The target is a nucleotidyltransferase domain-containing protein.

Target sequence: MIEINKHTEEKPNQYEIIPEVVNFIANKLKPKKIILFGSCARGSITSYSDIDLCIVMEEKIEPKERVKLRSMLLMDMLDITDFEIDMFICSEEAWEQKHKDQGTFIGKIYKEGKLLYGR

Starting binder sequence: DEDEDEDAELLRRVARRIVAVIEYLLRSKPEEFDDEERLARLANIIIQAYRLLRRAARRHGFSPEKEQILDEIAAAYRRGDYERVAELFRRL

A model of the two together, with the target as the first chain:
């Protein structure tokens, strides 16, 4: 019997790969927090759902350096997973200032997010 | 080969669409997007286009010139130089 494995592209779902992704980011960036949000945090994933991560850094990182860090991580993580990973980087100061205001993007992350890494 | 011509045309259309998205996001006024959200979206658009092009290169083979362009895209992307990334995509 010849079987076509429809699941050759359906590797571990997002939840199975998230620990490896979080460990990789934590080792590279040494952040204060990594917070899962979006469909993965809500528990409503599909096989195409993004992994949405908010990365809270102790100190403010200049925009150009944040662009570089995100790009380097995404390129390196091509070896880890085929899932799209949306990484939003903010400072602890910005997080503390805005997380109570649900009208802000950070506030929306705070409302639905799940803490995956903290130090 | 007719299949190669169709695949090459498809890849050029994809590359042109990616350049347009990159240029739109680079030119977007700050008030249209939060800077971090805009930058995160742009980073993902580029890396996914790059992944697709690397798959196409493995499947169909690219000329040495196009392979060099892909290598330069990766280097520019790692630096966060998205203007250069868009320029390089145009050369595909």
């Amino acid at each position: 019997m010849i079987e076509i494995n429809k699941h050759t592209e359906e590797k571990p779902n997002q939840y199975e790969i998230i620990p490896e992704v979080v460990n990789f980011i934590a080792n590279k960036l040494k952040p204060k927090k990594i917070i899962l949000f979006g469909s993965c945090a809500r528990g409503s994933i599909t096989s195409y759902s993004d992994i949405d991560l908010c990365i809270v850094m102790e100190e403010k990182i200049e925009p150009k350096e944040r662009v570089k860090l995100r790009s380097m991580l995404l390129m390196d993580m091509l070896d880890i997973t085929d899932f799209e990973i949306d990484m939003f980087i903010c400072s602890e100061e910005a997080w503390e200032q805005k997380h109570k205001d649900q009208g802000t993007f950070i506030g929306k992350i705070y409302k639905e997010g799940k803490l995956l890494y903290g130090r | 080969d007719e299949d190669e011509d169709e695949d090459a045309e498809l890849l050029r259309r994809v590359a042109r669409r990616i350049v347009a998205v990159i240029e739109y996001l680079l030119r977007s006024k700050p008030e249209e997007f939060d800077d971090e959200e805009r930058l995160a979206r742009l980073a993902n658009i580029i890396i996914q286009a790059y992944r697709l092009l690397r798959r196409a290169a493995r499947r169909h083979g690219f000329s040495p010139e196009k392979e060099q362009i892909l290598d330069e895209i990766a280097a520019a992307y790692r630096r966060g130089d998205y203007e250069r990334v868009a320029e390089l995509f145009r050369r595909l």

All structures here are generated by a model, and every effect on binding is predicted from those structures rather than measured.

## Design 1: A43Q

Variant A43Q has higher predicted affinity than the starting binder. In binder helix 3, the small A43 rests against target R70. Glutamine reaches farther, hydrogen bonding to the backbone of target V67 and lying against S71. This polar anchor probably accounts for the gain, although binder R78 and Y82 give up contacts elsewhere. The variant becomes the incumbent.

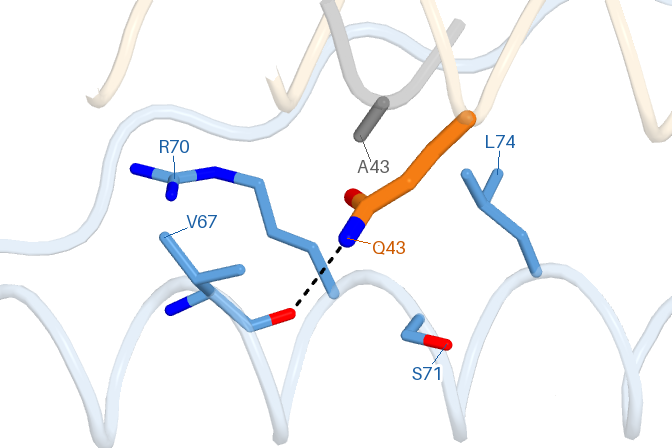
A43Q with target V67, R70, S71 and L74, showing the old side chain in gray, the new one in orange and target residues in blue. These views use one predicted model apiece and draw its polar contacts as dashes; a bond that most other predictions lack is treated as absent in the text.

## Design 2: E36K, R59K, Y77R

The combination of E36K, R59K and Y77R seems to hurt predicted binding badly. The model finds no reliable placement for this binder. In the incumbent, E36 forms salt bridges with target R66 and R70, Y77 engages target S71 and M75, and R59 has no stable partner. A lysine facing those arginines would trade attraction for repulsion, a plausible cause, though no edit is isolated. The incumbent stays.

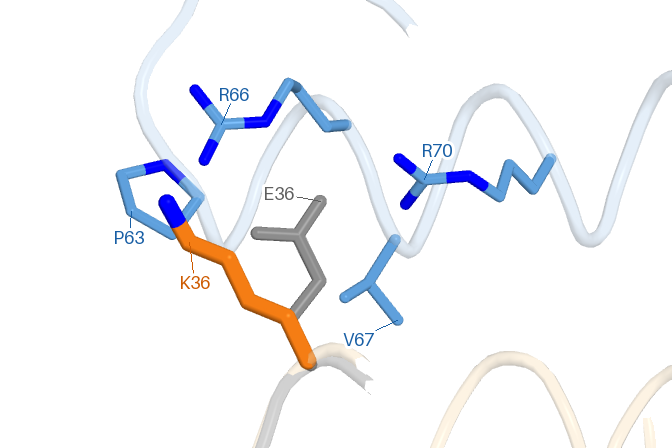
E36K, laid onto the earlier design's pose, with target P63, R66, V67 and R70.

## Design 3: L25F

Under L25F, predicted affinity hardly moves. Neither leucine nor phenylalanine at this position in binder helix 1 makes lasting contact with the target, so the larger ring has no evident way to help. The edit is not kept.

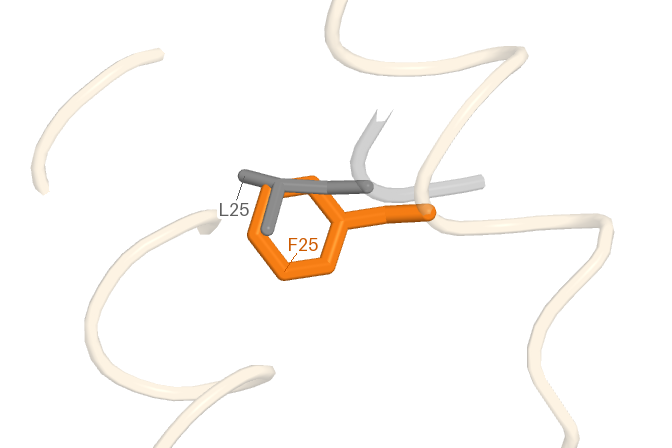
L25F, with no target residue close enough to draw.

## Design 4: K29G, I45R, Y77F

From what the model says, K29G, I45R and Y77F together likely enhance binding. Binder positions 29, in a loop, and 45, in helix 3, make no steady target contact before or after. In helix 4, F77 lacks the tyrosine hydroxyl and loses side-chain contact with target S71, but keeps a backbone hydrogen bond to it and still leans on M75.

The pose also shifts. Binder F33 now meets target P63 and hydrogen bonds through its backbone to R66, while binder E36 bonds to the backbone of target I89. The new seating may explain the gain, but no single edit can take the credit. All three pass into the new incumbent.

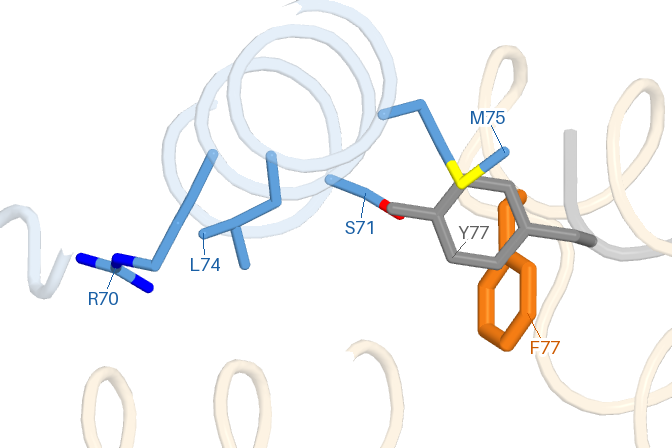
Y77F with target R70, S71, L74 and M75.

## Design 5: P30G, N44Q, R78E

Predicted binding after P30G, N44Q and R78E is reduced. Binder P30 and its replacement lack stable target contacts. N44 hydrogen bonds to target E84 and D86, and the longer Q44 keeps the bond to D86 while reaching the backbone of I85.

Binder R78 forms salt bridges with target D76 and D79. Glutamate still lies against target M75 but loses those pairings and brings negative charge toward an acidic patch. That is a reasonable suspect, though the edits are not separated. The incumbent stands.

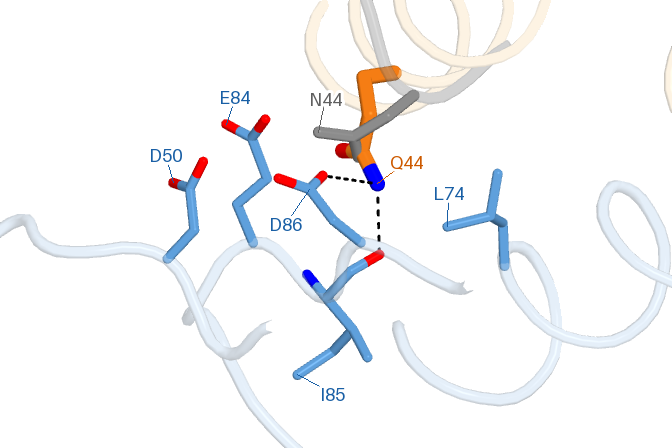
N44Q with target D50, L74, E84, I85 and D86.

## Design 6: Y50F

With Y50F introduced, predicted affinity holds steady. Y50, in binder helix 3, covers target M75 and L78, whereas phenylalanine touches only M75. The hydroxyl appears dispensable beside these nonpolar residues. The incumbent keeps its tyrosine.

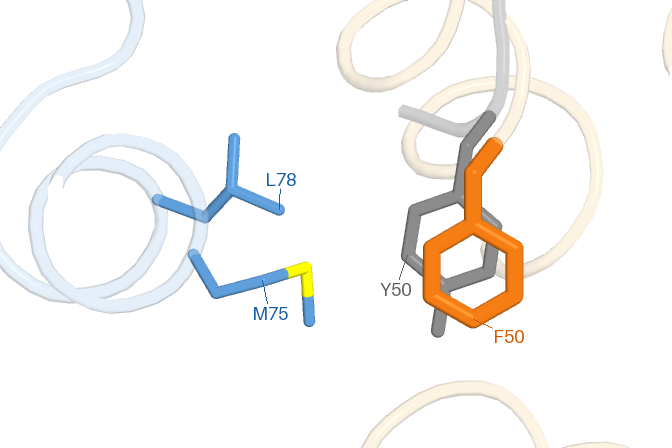
Y50F with target M75 and L78.

## Design 7: R41H

Variant R41H is similar to the incumbent in predicted affinity. R41, in binder helix 3, forms a salt bridge with target D86 and lies against F88. The shorter, mostly neutral histidine holds neither contact. An attractive-looking charge pair can evidently contribute little, perhaps because water competes for it. The edit is dropped.

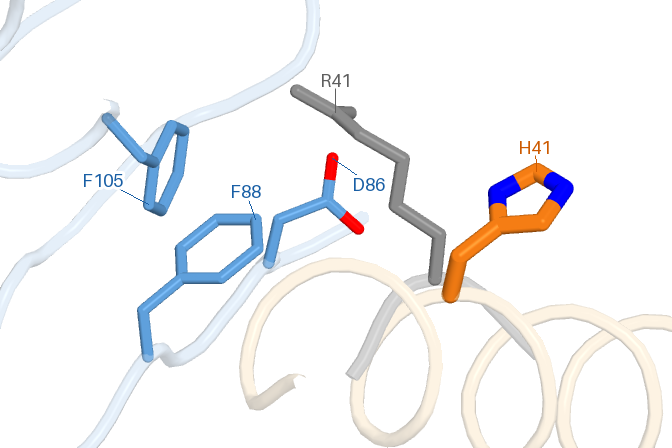
R41H with target D86, F88 and F105.

## Design 8: L39E

The L39E change seems to hurt predicted binding severely. Both side chains, in binder helix 3, sit against target V67, but glutamate brings a charge to a nonpolar contact. Stripping water from a carboxylate without giving it a partner is costly, which may explain the drop. Binder F33 also loses target P63 and R66, and binder E37 leaves target F88. The incumbent retains L39.

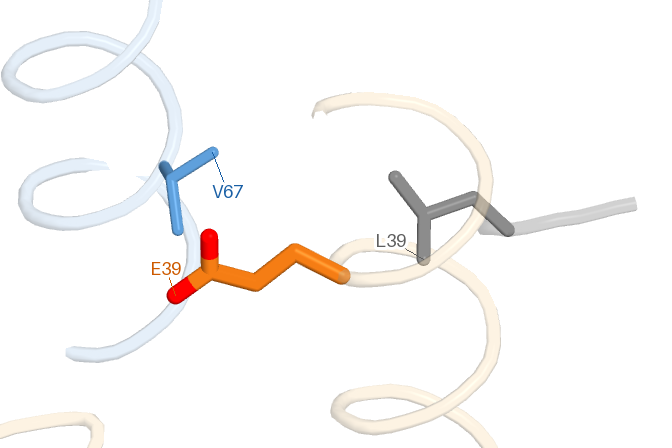
L39E with target V67, the old binder laid onto the new pose.

## Design 9: E37A, N44Q, Q48R

Under E37A, N44Q and Q48R, predicted affinity stays about level. All three lie in binder helix 3. Alanine gives up the contacts of E37 with target F88 and F105. Q44 again bonds to target D86 and the backbone of I85, and R48 turns a simple contact with target E84 into a salt bridge. Gains and losses may cancel, or each may be small. None of the edits is carried forward.

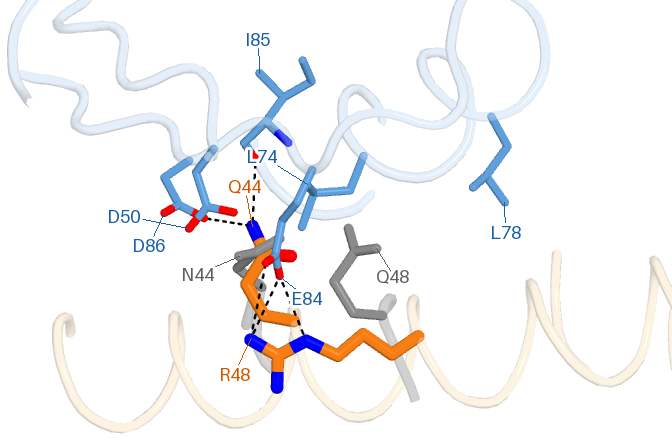
N44Q and Q48R with target D50, L74, L78, E84, I85 and D86.

## Design 10: L39V, N44Q, Y82F

From what the model says, L39V, N44Q and Y82F together likely have little effect on binding. Binder V39 only grazes target V67 and R70, and Q44 bonds just to the backbone of target I85. In binder helix 5, F82 stays against target V67 but loses the tyrosine's hydrogen bond to S71.

Compare Design 8. A smaller nonpolar residue at binder position 39 is tolerated here, suggesting that the trouble with glutamate is its charge. The incumbent is unchanged.

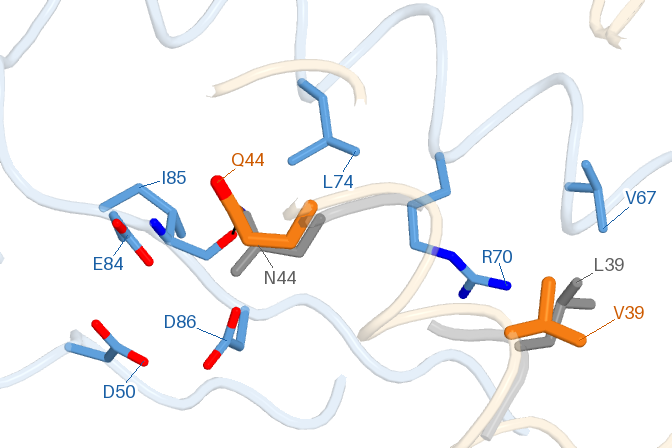
N44Q and L39V with target D50, V67, R70, L74, E84, I85 and D86.

## Design 11: I46V

Predicted binding after I46V is essentially unchanged. Although it belongs to binder helix 3, this position has no steady target contact with either side chain. Binder F33 loses target P63 and R66 without apparent cost, so that loss alone is unlikely to explain Design 8. The edit is set aside.

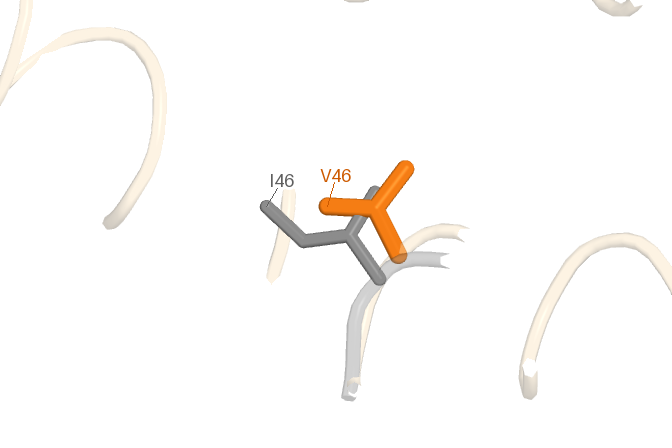
I46V, with no target residue near enough to show.

## Design 12: E36D

With E36D introduced, predicted affinity remains about the same. Aspartate is shorter, yet preserves the salt bridges to target R66 and R70, the hydrogen bond to the I89 backbone and the contact with F88. Read alongside Design 2, this suggests that charge matters more than length at this binder position. E36 stays in the incumbent.

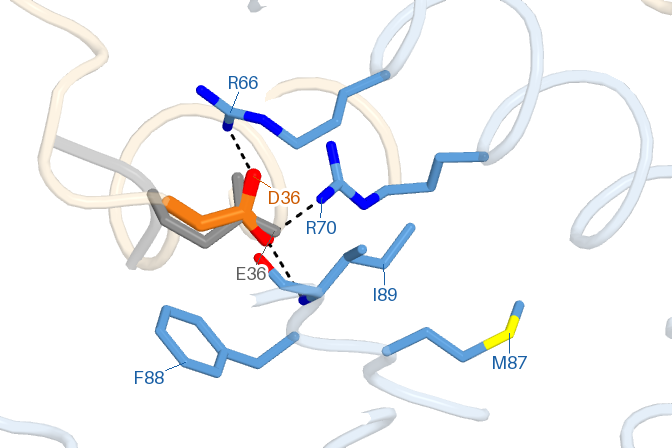
E36D with target R66, R70, M87, F88 and I89.

## Design 13: R79W

Variant R79W has predicted affinity similar to the incumbent's. At this position in binder helix 4, arginine and tryptophan both merely brush target K68. A large aromatic group seems to add little where it has almost no surface to cover. The edit is not adopted.

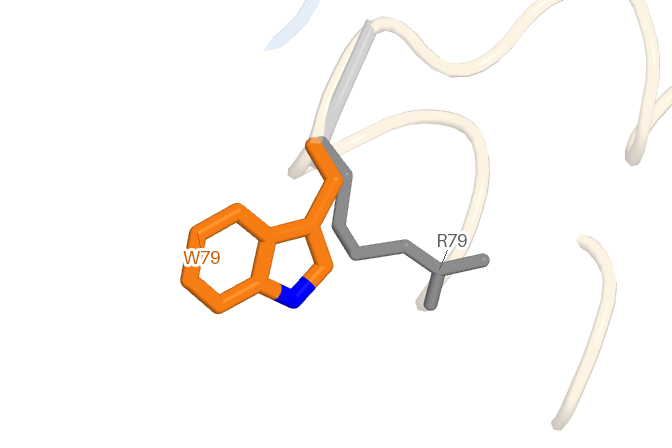
R79W, with no target residue within drawing range.

## Design 14: E37S, R51S, R78I

The set of E37S, R51S and R78I seems to hurt predicted binding. The pose shifts, and binder S37 loses target F88 and F105. Binder R51 hydrogen bonds to the backbone of target T81 and D82, whereas serine keeps only the contact with L78. Binder I78 still meets target M75 but cannot pair with D76 or D79.

Since Design 9 tolerates losing the contacts of binder E37, the missing arginines are the likelier cause, though their shares are unknown. The incumbent holds.

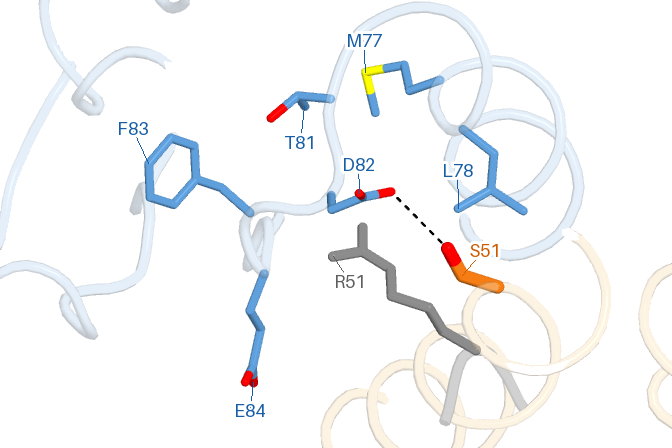
R51S with target M77, L78, T81, D82, F83 and E84.

## Design 15: R41F

Under R41F, predicted affinity scarcely changes. The binder loses its salt bridge to target D86, and the new ring finds no lasting contact with target F88. Together with R41H, this suggests that position 41 carries little of the interface. The edit is left behind.

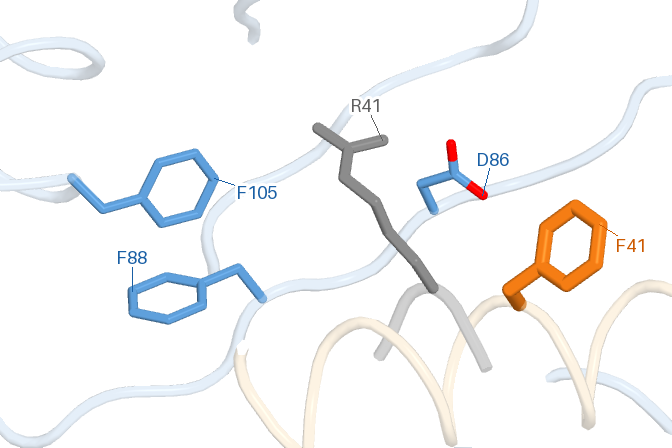
R41F with target D86, F88 and F105.

## Design 16: Y50W

From what the model says, Y50W likely has no appreciable effect on binding. Like phenylalanine, tryptophan touches target M75 and loses L78. This binder position appears to accept any of these aromatic rings, with no reward for extra size. Y50 remains.

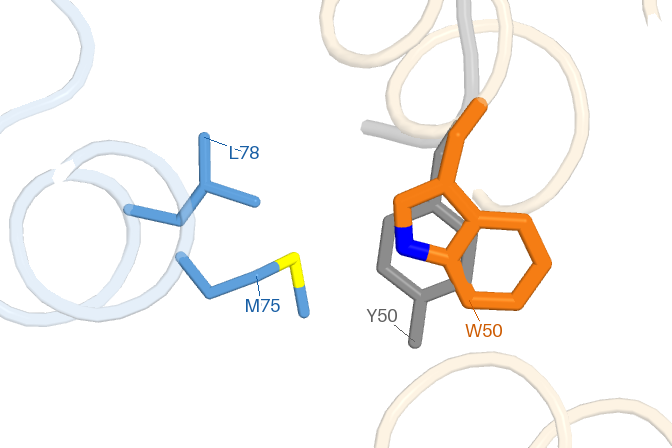
Y50W with target M75 and L78.

## Design 17: Q43L, R51V, A74V

Predicted binding after Q43L, R51V and A74V is sharply reduced. The model cannot settle on a trustworthy complex, so the new contacts are unknown. Leucine cannot make the hydrogen bonds of binder Q43 to target R70 and the V67 backbone. Valine cannot reproduce the side-chain bonds of binder R51 to the target loop at T81 and D82. Binder A74 only skims target M75, and a branched residue there might crowd the interface. Any of these could contribute, and none of the edits is kept.

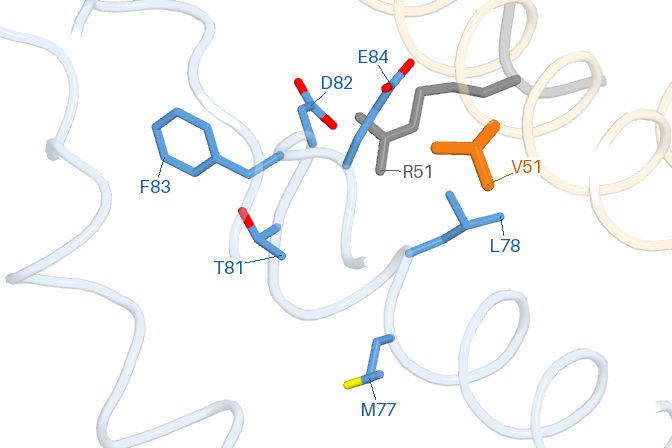
R51V with target M77, L78, T81, D82, F83 and E84.

## The resulting binder

The best design overall is Design 4, which carries K29G, A43Q, I45R and Y77F and is predicted to bind better than the starting binder.

Final binder sequence: DEDEDEDAELLRRVARRIVAVIEYLLRSGPEEFDDEERLARLQNRIIQAYRLLRRAARRHGFSPEKEQILDEIAAAFRRGDYERVAELFRRL

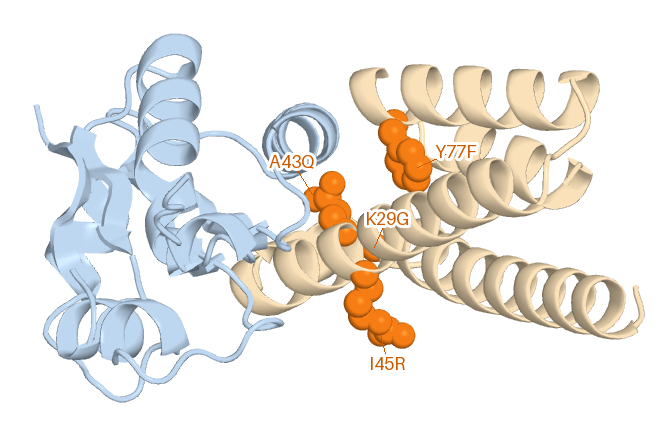
The whole final complex, with the target in pale blue, the binder in pale orange and side chains that differ from the start as orange spheres.

## What this target wants

The predictions favor a binder that covers the nonpolar face of a target helix and matches the charges at either end. In the middle, binder position 39 needs a nonpolar side chain against target V67, and glutamine at 43 supplies hydrogen bonds beside it. Q43 is the only improvement traced to a single edit. Binder I47, never varied, covers target L74, M75 and L78, with aromatic residues at binder positions 50 and 77 also meeting M75.

At one end, the predictions favor an acid at binder position 36, facing target R66 and R70. At the other, they favor arginine at binder position 51, for the target backbone at T81 and D82, and at 78, for target D76 and D79. The case for those arginines, and against lysine at 36, rests on combined edits.

The changes to avoid are an acid against target V67, like charges facing each other, and replacement of the hydrogen-bonding anchors with small or nonpolar residues. Binder position 41 is permissive, and the edits tried at 25, 46 and 79, which have little or no target contact, bring no predicted gain.